Designing a minibinder against an IS3 family transposase

The target is an IS3 family transposase from Clostridia.

Target sequence: MDRPDQAWSIDITYIKMGRSHMYLTAIIDWYSSFIVGYELSDTLDTAPVLAAVTNAMEQYGNPEIINSDQGSQFTSNDYIEFLKAKNIRQSMDEKARWVDNVVIERWFRSLKTELIYINEYSNPRELRQQIGGYIKDYNNERPHQALGYKLPVQVYQTKSVCNAA

Starting minibinder sequence: QNYYYMEEYIKEAKESAEELEEILKYFDDDEAKRKAEEFKNIFENGNEEEKVKIVMEVFDMYDYYRIKLKKLQ

Co-folded model of the target and the binder:
């Protein structure tokens, strides 16, 4: 991958909150590690996935490719037809081909170890606010060694109109 | 971009699974202990595909119990 918005990865992780679970859908740009979208939901359905993708595209434009695992949300007719209608190529991980999805999985690990597991949450509104703040700080204030100590937003903002031509 | 080689992830996860078993001695959670033993068996006897499938689950459990143990101490 050699530019922003060429490929995004989407995945869902669960977050324990008291005696229940919330589900976080997140979308990361492969090239920049910038989080382009997320949605926190109390259900593991396709609708929150579509909401996350819709919001990301409204804010940042469309990618060429969205990669996911083979979870039921990503193999659903609603999701497949949504991407098809927008002319976005759907890519799915096959059999231990980790390179494609490791970026989002590593980001979930950072979120959990740096925010979620060090706290106790019993209020969905509080959890949502904290995740939003974490993503804002991550995108805008977190230097990455692999990016030459640049911020995700700095690398993401190198995108140009040439990818539209 | 921030990609890690698959072999390095498997190696890290195997080390984490070994530590997870020790960490779980401080918890009364038989299901977690059985799962940790399953992880170690897969790293010892499984093929590459089986090992890759558990890497993220291992990290997740290791991180959770490691952080919870630290808060207890």
């Amino acid at each position: 991958m050699d530019r922003p918005d060429q490929a995004w990865s989407i995945d869902i992780t669960y977050i324990k909150m008291g005696r229940s679970h919330m589900y976080l859908t997140a979308i990361i740009d492969w090239y920049s590690s910038f989080i382009v979208g997320y949605e926190l939901s109390d259900t593991l359905d396709t609708a929150p996935v579509l909401a996350a993708v819709t919001n990301a595209m409204e804010q940042y434009g469309n990618p060429e490719i969205i990669n996911s695992d083979q979870g039921s949300q990503f193999t659903s007719n609603d999701y497949i037809e949504f991407l098809k209608a927008k002319n976005i190529r759907q890519s799915m991980d096959e059999k231990a081909r980790w390179v494609d999805n490791v970026v989002i999985e590593r980001w979930f690990r950072s979120l959990k170890t740096e925010l979620i597991y060090i706290n106790e949450y019993s209020n969905p509104r509080e959890l949502r606010q904290q995740i939003g703040g974490y993503i804002k700080d991550y995108n805008n204030e977190r230097p990455h060694q692999a990016l030459g100590y640049k911020l995700p937003v700095q690398v993401y903002q190198t995108k140009s109109v040439c990818n539209a031509a | 971009q921030n990609y890690y080689y698959m072999e390095e992830y498997i190696k890290e996860a195997k080390e984490s699974a070994e530590e997870l078993e020790e960490i779980l001695k401080y918890f009364d959670d038989d299901e977690a202990k059985r799962k940790a033993e399953e992880f170690k068996n897969i790293f010892e006897n499984g093929n590459e595909e089986e090992k890759v499938k558990i890497v993220m689950e291992v990290f997740d459990m290791y991180d959770y119990y490691r952080i919870k143990l630290k808060k207890l101490q």

The structures and binding changes we discuss come from a computer model's assessment of each variant, and none is measured.

Our first round makes the mutation Y3S in helix 1 of the binder, where Tyr3 has no steady contact with the target. Predicted binding is essentially unchanged. Serine makes no lasting contact either, so this position probably contributes little. The starting design remains our template, the best design so far.

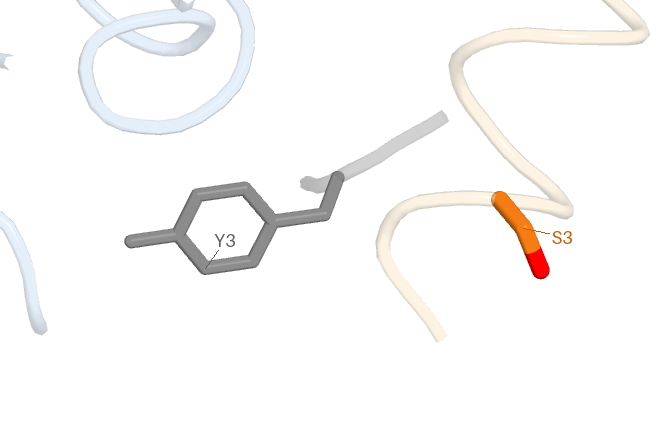
Y3S with no target residue near enough to draw, in the close-up colours of gray for the old side chain, orange for the new and blue for the target. These views use one predicted model apiece and draw its polar contacts as dashes; a bond that most other predictions lack is treated as absent in the text.

Next is F59D in the binder's helix 3, where Phe59 rests against the target's Arg109. The variant is predicted to bind more weakly. Asp59 still touches Arg109 and adds a salt bridge, but the binder's Glu12 loses its own bridge to that arginine. The new acid may simply displace an existing partner while giving up nonpolar surface. We keep the template.

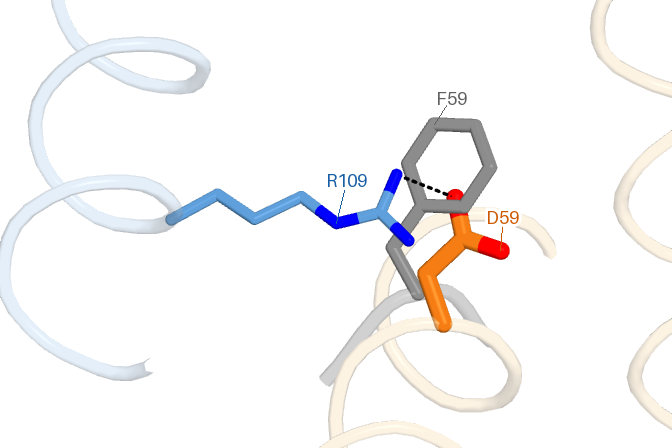
F59D beside the target's Arg109.

One position along, the binder's Asp60 forms a salt bridge with the target's Lys112 and a hydrogen bond to its Tyr117. With D60E, predicted binding is far weaker. The model can no longer place the binder reliably, so there are no new contacts to interpret. Since glutamate keeps the charge and adds one methylene, exact reach may matter here. Asp60 stays.

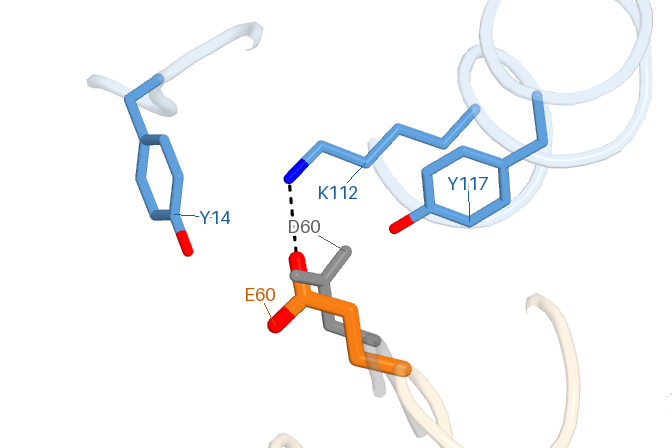
D60E with the target's Tyr14, Lys112 and Tyr117.

V55L enlarges a helix 3 valine that lies against the target's Trp98. The mutation is computed to be neutral. Leu55 has no steady target contact, which suggests that the valine's contact with Trp98 is dispensable on its own. The template is unchanged.

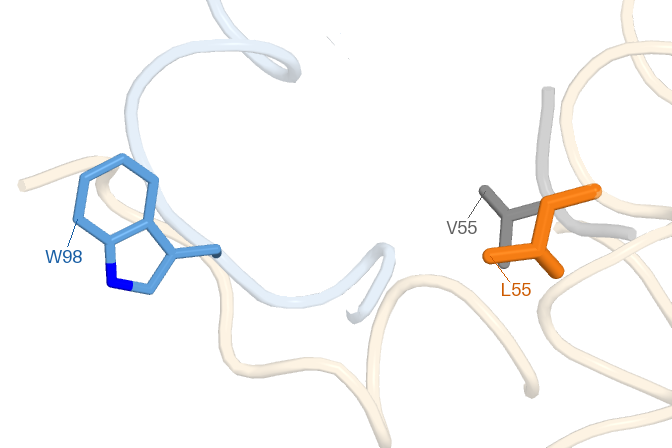
V55L near the target's Trp98.

Now F59L replaces the phenylalanine against the target's Arg109 with an aliphatic side chain. This variant is predicted to bind more tightly, and it becomes the template. Leu59 leans on the same arginine. It may fit the hydrocarbon stem of that side chain more comfortably, although the contacts alone do not explain the gain.

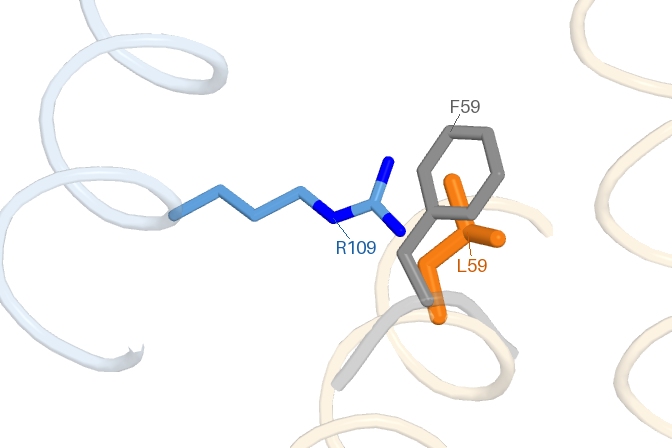
F59L against the target's Arg109.

In helix 1, Y5I changes a tyrosine that only grazes the target's Arg106. Predicted binding is stronger, so we carry Ile5 forward along with Leu59. The isoleucine just brushes the target's Val102. A nonpolar residue could suit that neighbor, but such a faint contact leaves the cause uncertain.

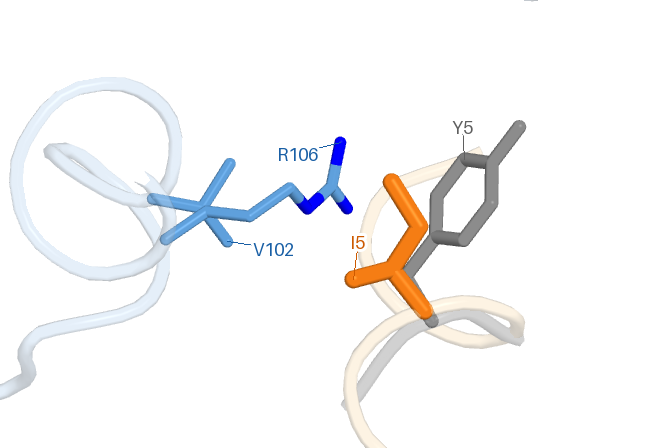
Y5I with the target's Val102 and Arg106.

L59F then restores phenylalanine where Leu59 meets the target's Arg109, this time with Ile5 present. The mutation is computed to be unfavorable, and we keep leucine. Phe59 touches Arg109 as before, so the contacts again offer no explanation, but the preference for leucine over phenylalanine holds in both backgrounds.

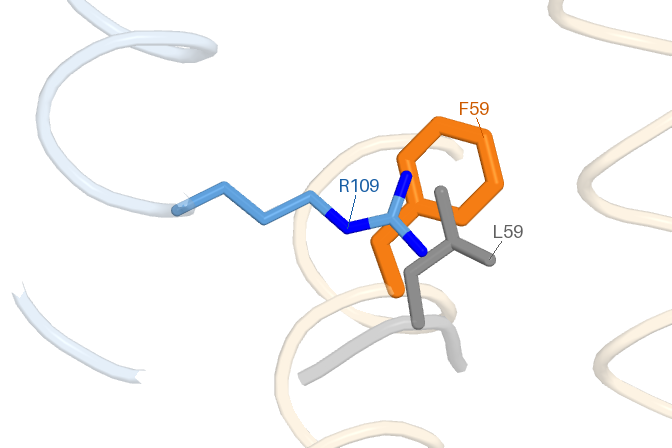
L59F beside the target's Arg109.

We turn to M56F in helix 3, where the methionine lies against the target's Trp98 and Glu105. Predicted binding is stronger, and Phe56 joins the template. The ring keeps both contacts and also reaches the target's Val102. Elsewhere, the binder's Met6 moves from Val99 to Trp98 on the target, and its Lys71 settles against the target's Ile118. A broad, rigid ring plausibly covers the nonpolar patch around Trp98 and Val102 more fully.

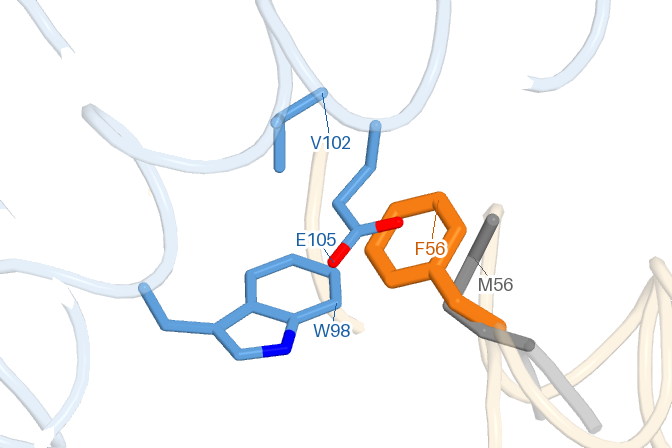
M56F with the target's Trp98, Val102 and Glu105.

M6S shortens that helix 1 methionine, now resting on the target's Trp98, to a small polar residue. The result is predicted to bind more weakly. Ser6 makes no steady contact, and the binder shifts: its Tyr9 and Val55 leave Trp98, its Asn2 leaves the target's Val99, and its Tyr3 meets the target's Trp30. Met6 seems to help seat this end of the binder, and we retain it.

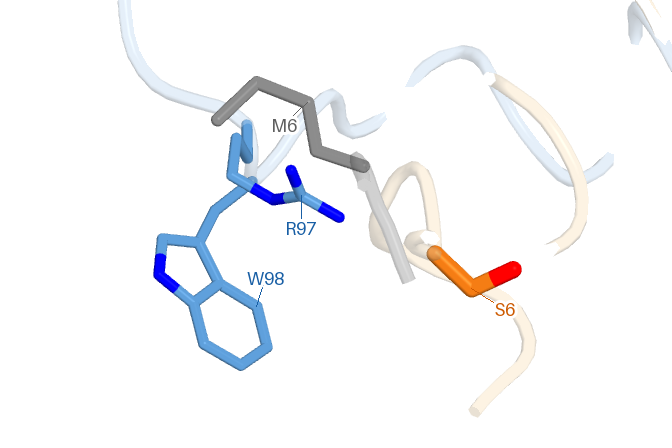
M6S near the target's Arg97 and Trp98.

Toward the end of helix 3, Lys71 touches the target's Ile118 and hydrogen bonds to its backbone. The mutation K71R leaves predicted binding about the same. Arginine preserves the hydrogen bond and trades the packing for a salt bridge with the target's Glu120. Those changes may offset each other, and the template keeps lysine.

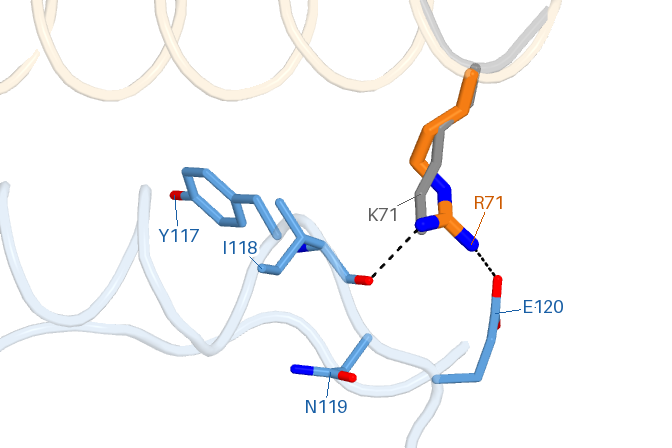
K71R with the target's Tyr117, Ile118, Asn119 and Glu120.

Y64W puts a larger ring where the binder's Tyr64 lies against the target's Lys16 and Tyr117. The computed effect is neutral, so we do not adopt it. Trp64 keeps both partners, while the binder's Lys71 takes over from its Lys68 in bonding to the Tyr117 backbone. The binder's Ile5 and Glu48 also pick up the target's Val99 and Lys95, respectively. Apparently the larger ring fits without offering a net benefit.

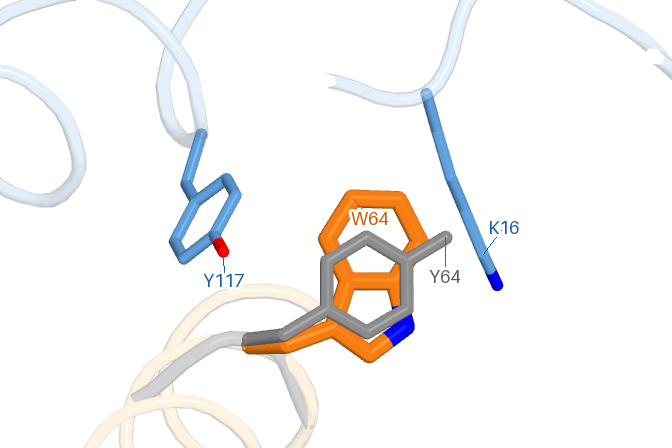
Y64W against the target's Lys16 and Tyr117.

Back in helix 1, Y9R replaces a tyrosine that spans the target's Trp98, Val102 and Arg106. This variant is predicted to bind far more weakly. Arg9 loses that packing and brings a positive charge close to Arg106. Lost aromatic surface and charge repulsion probably both contribute, and Tyr9 stays.

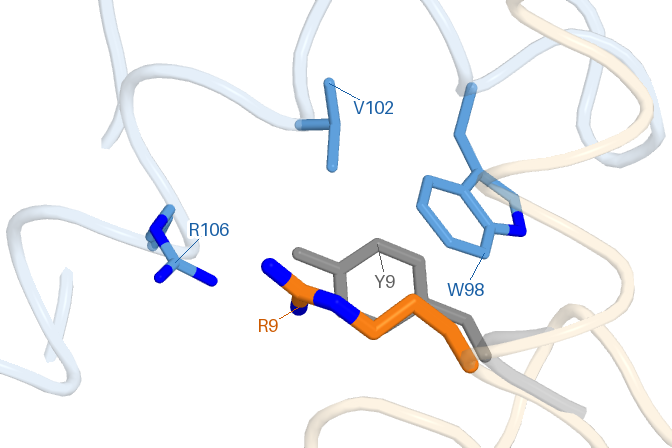
Y9R with the target's Trp98, Val102 and Arg106.

The next round is D63Y. In helix 3, Asp63 touches the target's Arg109, Thr113 and Tyr117, and forms a salt bridge with the arginine. The mutation is computed to be unfavorable. Tyr63 still meets Arg109 and Thr113 but gives up the bridge and the Tyr117 contact. The binder's Leu59 and Lys71 also lose packing, though its Glu48 gains a bridge to the target's Lys95. A compact acid seems better suited here, so we keep it.

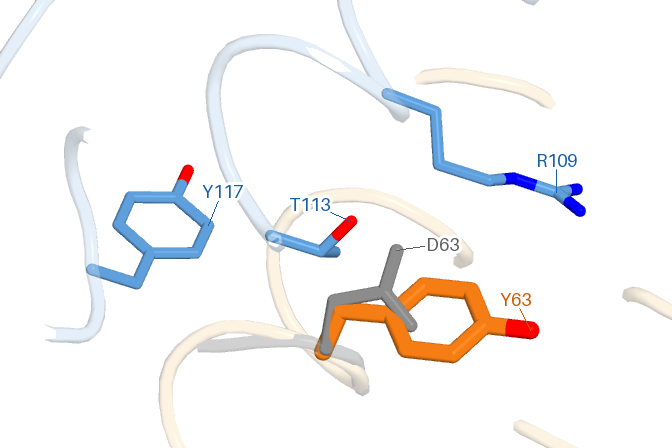
D63Y with the target's Arg109, Thr113 and Tyr117.

Y64F removes the hydroxyl from the binder tyrosine that rests on the target's Lys16 and Tyr117. Predicted binding holds steady, and the template stands. Phe64 retains both contacts. The binder's Lys71 again replaces Lys68 at the Tyr117 backbone, and its Ile67 slips off the target's Ile118. With three aromatic residues performing alike, the hydroxyl appears unnecessary.

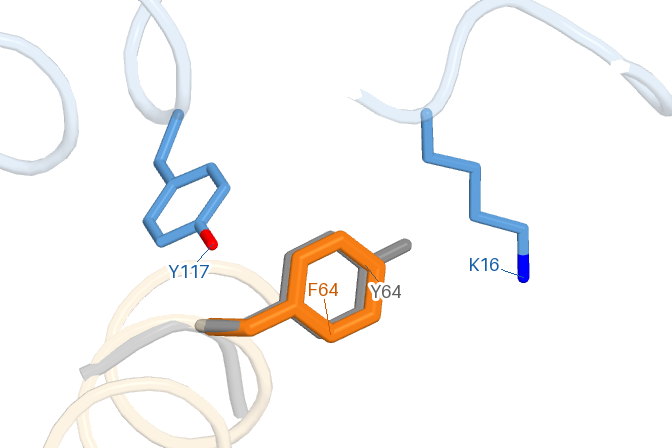
Y64F against the target's Lys16 and Tyr117.

Early in helix 3, E49D shortens a glutamate that leans on the target's Lys95. The variant is predicted to bind about as tightly as the template, which we keep. Asp49 forms a salt bridge with Lys95. Such a pair may gain little because both charges also interact well with water.

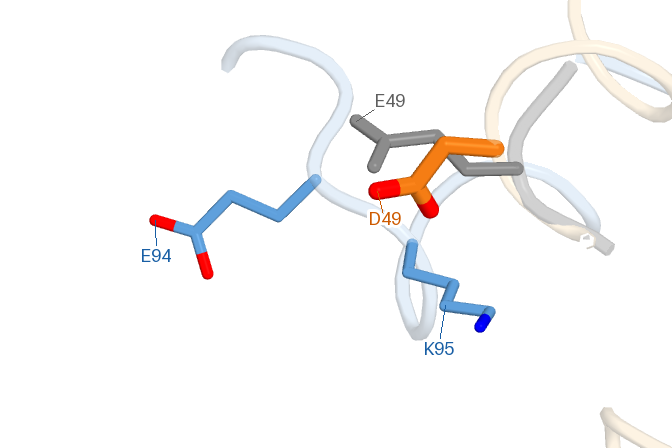
E49D near the target's Glu94 and Lys95.

With D60T, we remove the charge from the binder aspartate that pairs with the target's Lys112 and hydrogen bonds to its Tyr117. Predicted binding is weaker, and aspartate stays. Thr60 touches the target's Arg109 and Lys112 and has a backbone hydrogen bond with Tyr117, but the salt bridge is gone. Taken with the glutamate result, this suggests that the site needs both negative charge and short reach.

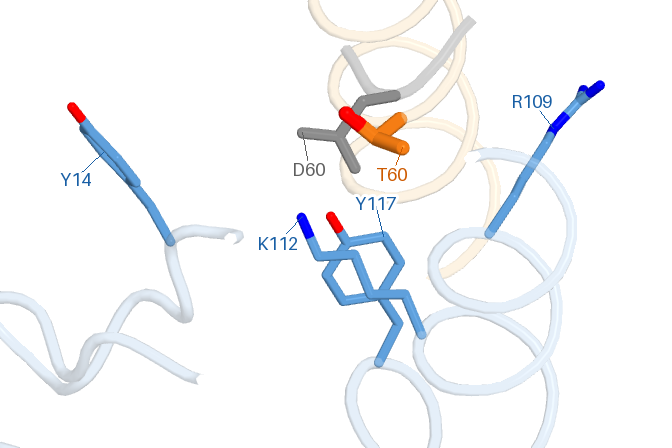
D60T with the target's Tyr14, Arg109, Lys112 and Tyr117.

L59W brings a large aromatic side chain to where the binder's leucine meets the target's Arg109. It is computed to be neutral, so Leu59 remains. Trp59 also lies against Arg109. The binder's Glu12 loses its salt bridge and its Val55 leaves the target's Trp98, while its Phe56 gains the target's Arg106 and its Lys71 replaces Lys68 at the target's Tyr117. These shifts may balance, and size alone evidently cannot explain why phenylalanine does less well than leucine.

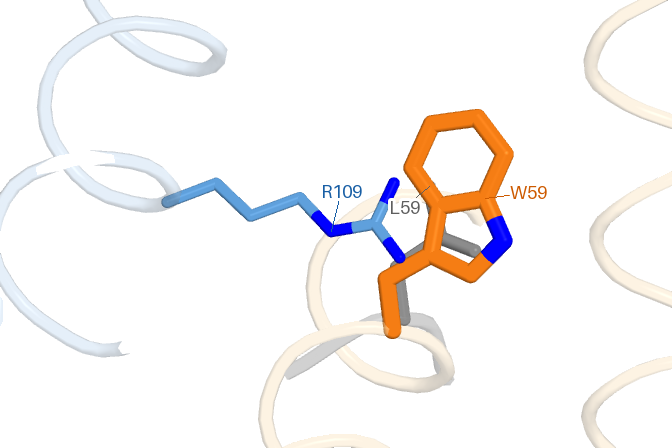
L59W beside the target's Arg109.

In helix 3, Ile67 nestles among the target's Thr113, Tyr117 and Ile118. The mutation I67W is predicted to bind far more weakly. Trp67 keeps only Tyr117, touching it and bonding to its backbone. At the other end of the interface, the binder's Tyr9, Val55 and Phe56 all lose the target's Trp98. The bulky ring probably fits poorly and levers the binder away, so we keep isoleucine.

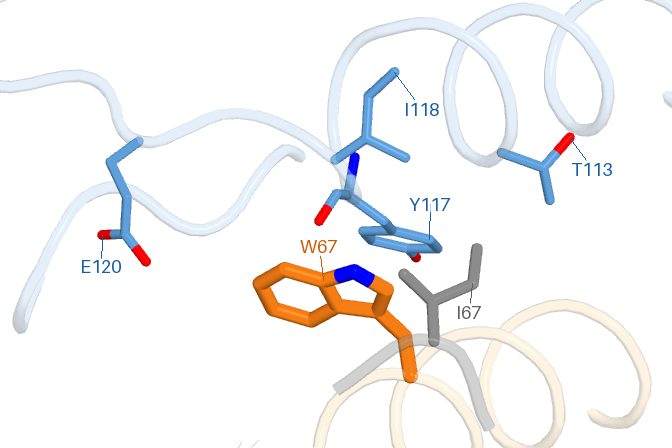
I67W with the target's Thr113, Tyr117, Ile118 and Glu120.

F56N puts a small amide in place of the binder ring covering the target's Trp98, Val102 and Glu105. Predicted binding is weaker, and Phe56 stays. Asn56 reaches only Glu105, and the binder's Lys71 no longer rests against the target's Ile118. The order of phenylalanine, methionine and asparagine is consistent with a site that rewards nonpolar coverage.

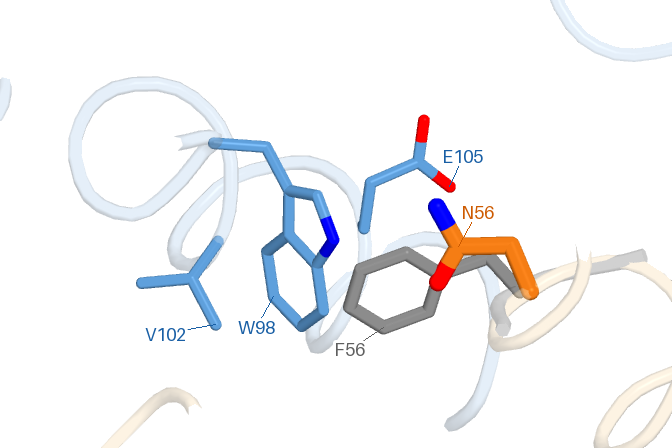
F56N with the target's Trp98, Val102 and Glu105.

The best design overall carries Y5I, M56F and F59L. Its predicted binding is far stronger than that of the starting design, and its interface is modelled with confidence.

Final sequence: QNYYIMEEYIKEAKESAEELEEILKYFDDDEAKRKAEEFKNIFENGNEEEKVKIVFEVLDMYDYYRIKLKKLQ

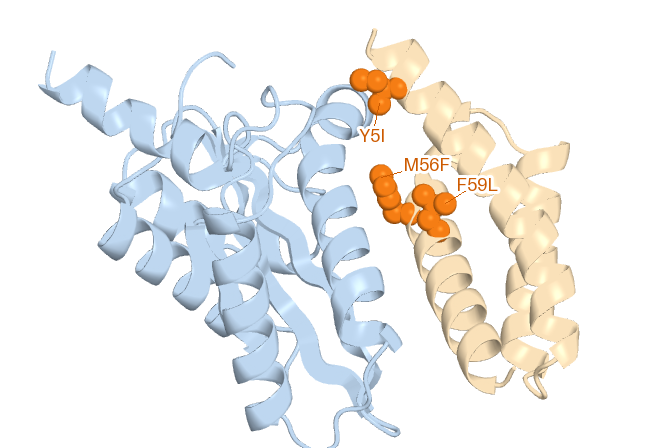
The final complex, with the target in pale blue, the binder in pale orange and the side chains that differ from the start as orange spheres.

So what does this target want from a binder? Around its Trp98 and Val102, the predictions favor broad nonpolar coverage from the binder's Phe56, Tyr9 and Met6. Small polar residues at 6 or 56 are unfavorable, and arginine at 9, close to the target's Arg106, is especially so. Isoleucine is preferred to tyrosine at binder position 5, though it makes little contact.

Along the target's Arg109 and Lys112, the predictions favor short acids at binder positions 60 and 63, with Glu12 supplying another salt bridge to Arg109. Avoid lengthening or neutralizing Asp60, or exchanging Asp63 for tyrosine. Position 59 suits leucine and tolerates tryptophan, while phenylalanine and aspartate fare less well.

At the target's Thr113, Tyr117 and Ile118, the predictions favor a compact hydrophobic residue, isoleucine, at binder position 67 and strongly disfavor tryptophan. Any of the three aromatic residues serves at 64, and either lysine or arginine at 71. Positions 3, 49 and 55 accept the substitutions tried, so the predictions favor preserving the nonpolar contacts at both ends and the two aspartates between them before adding peripheral salt bridges.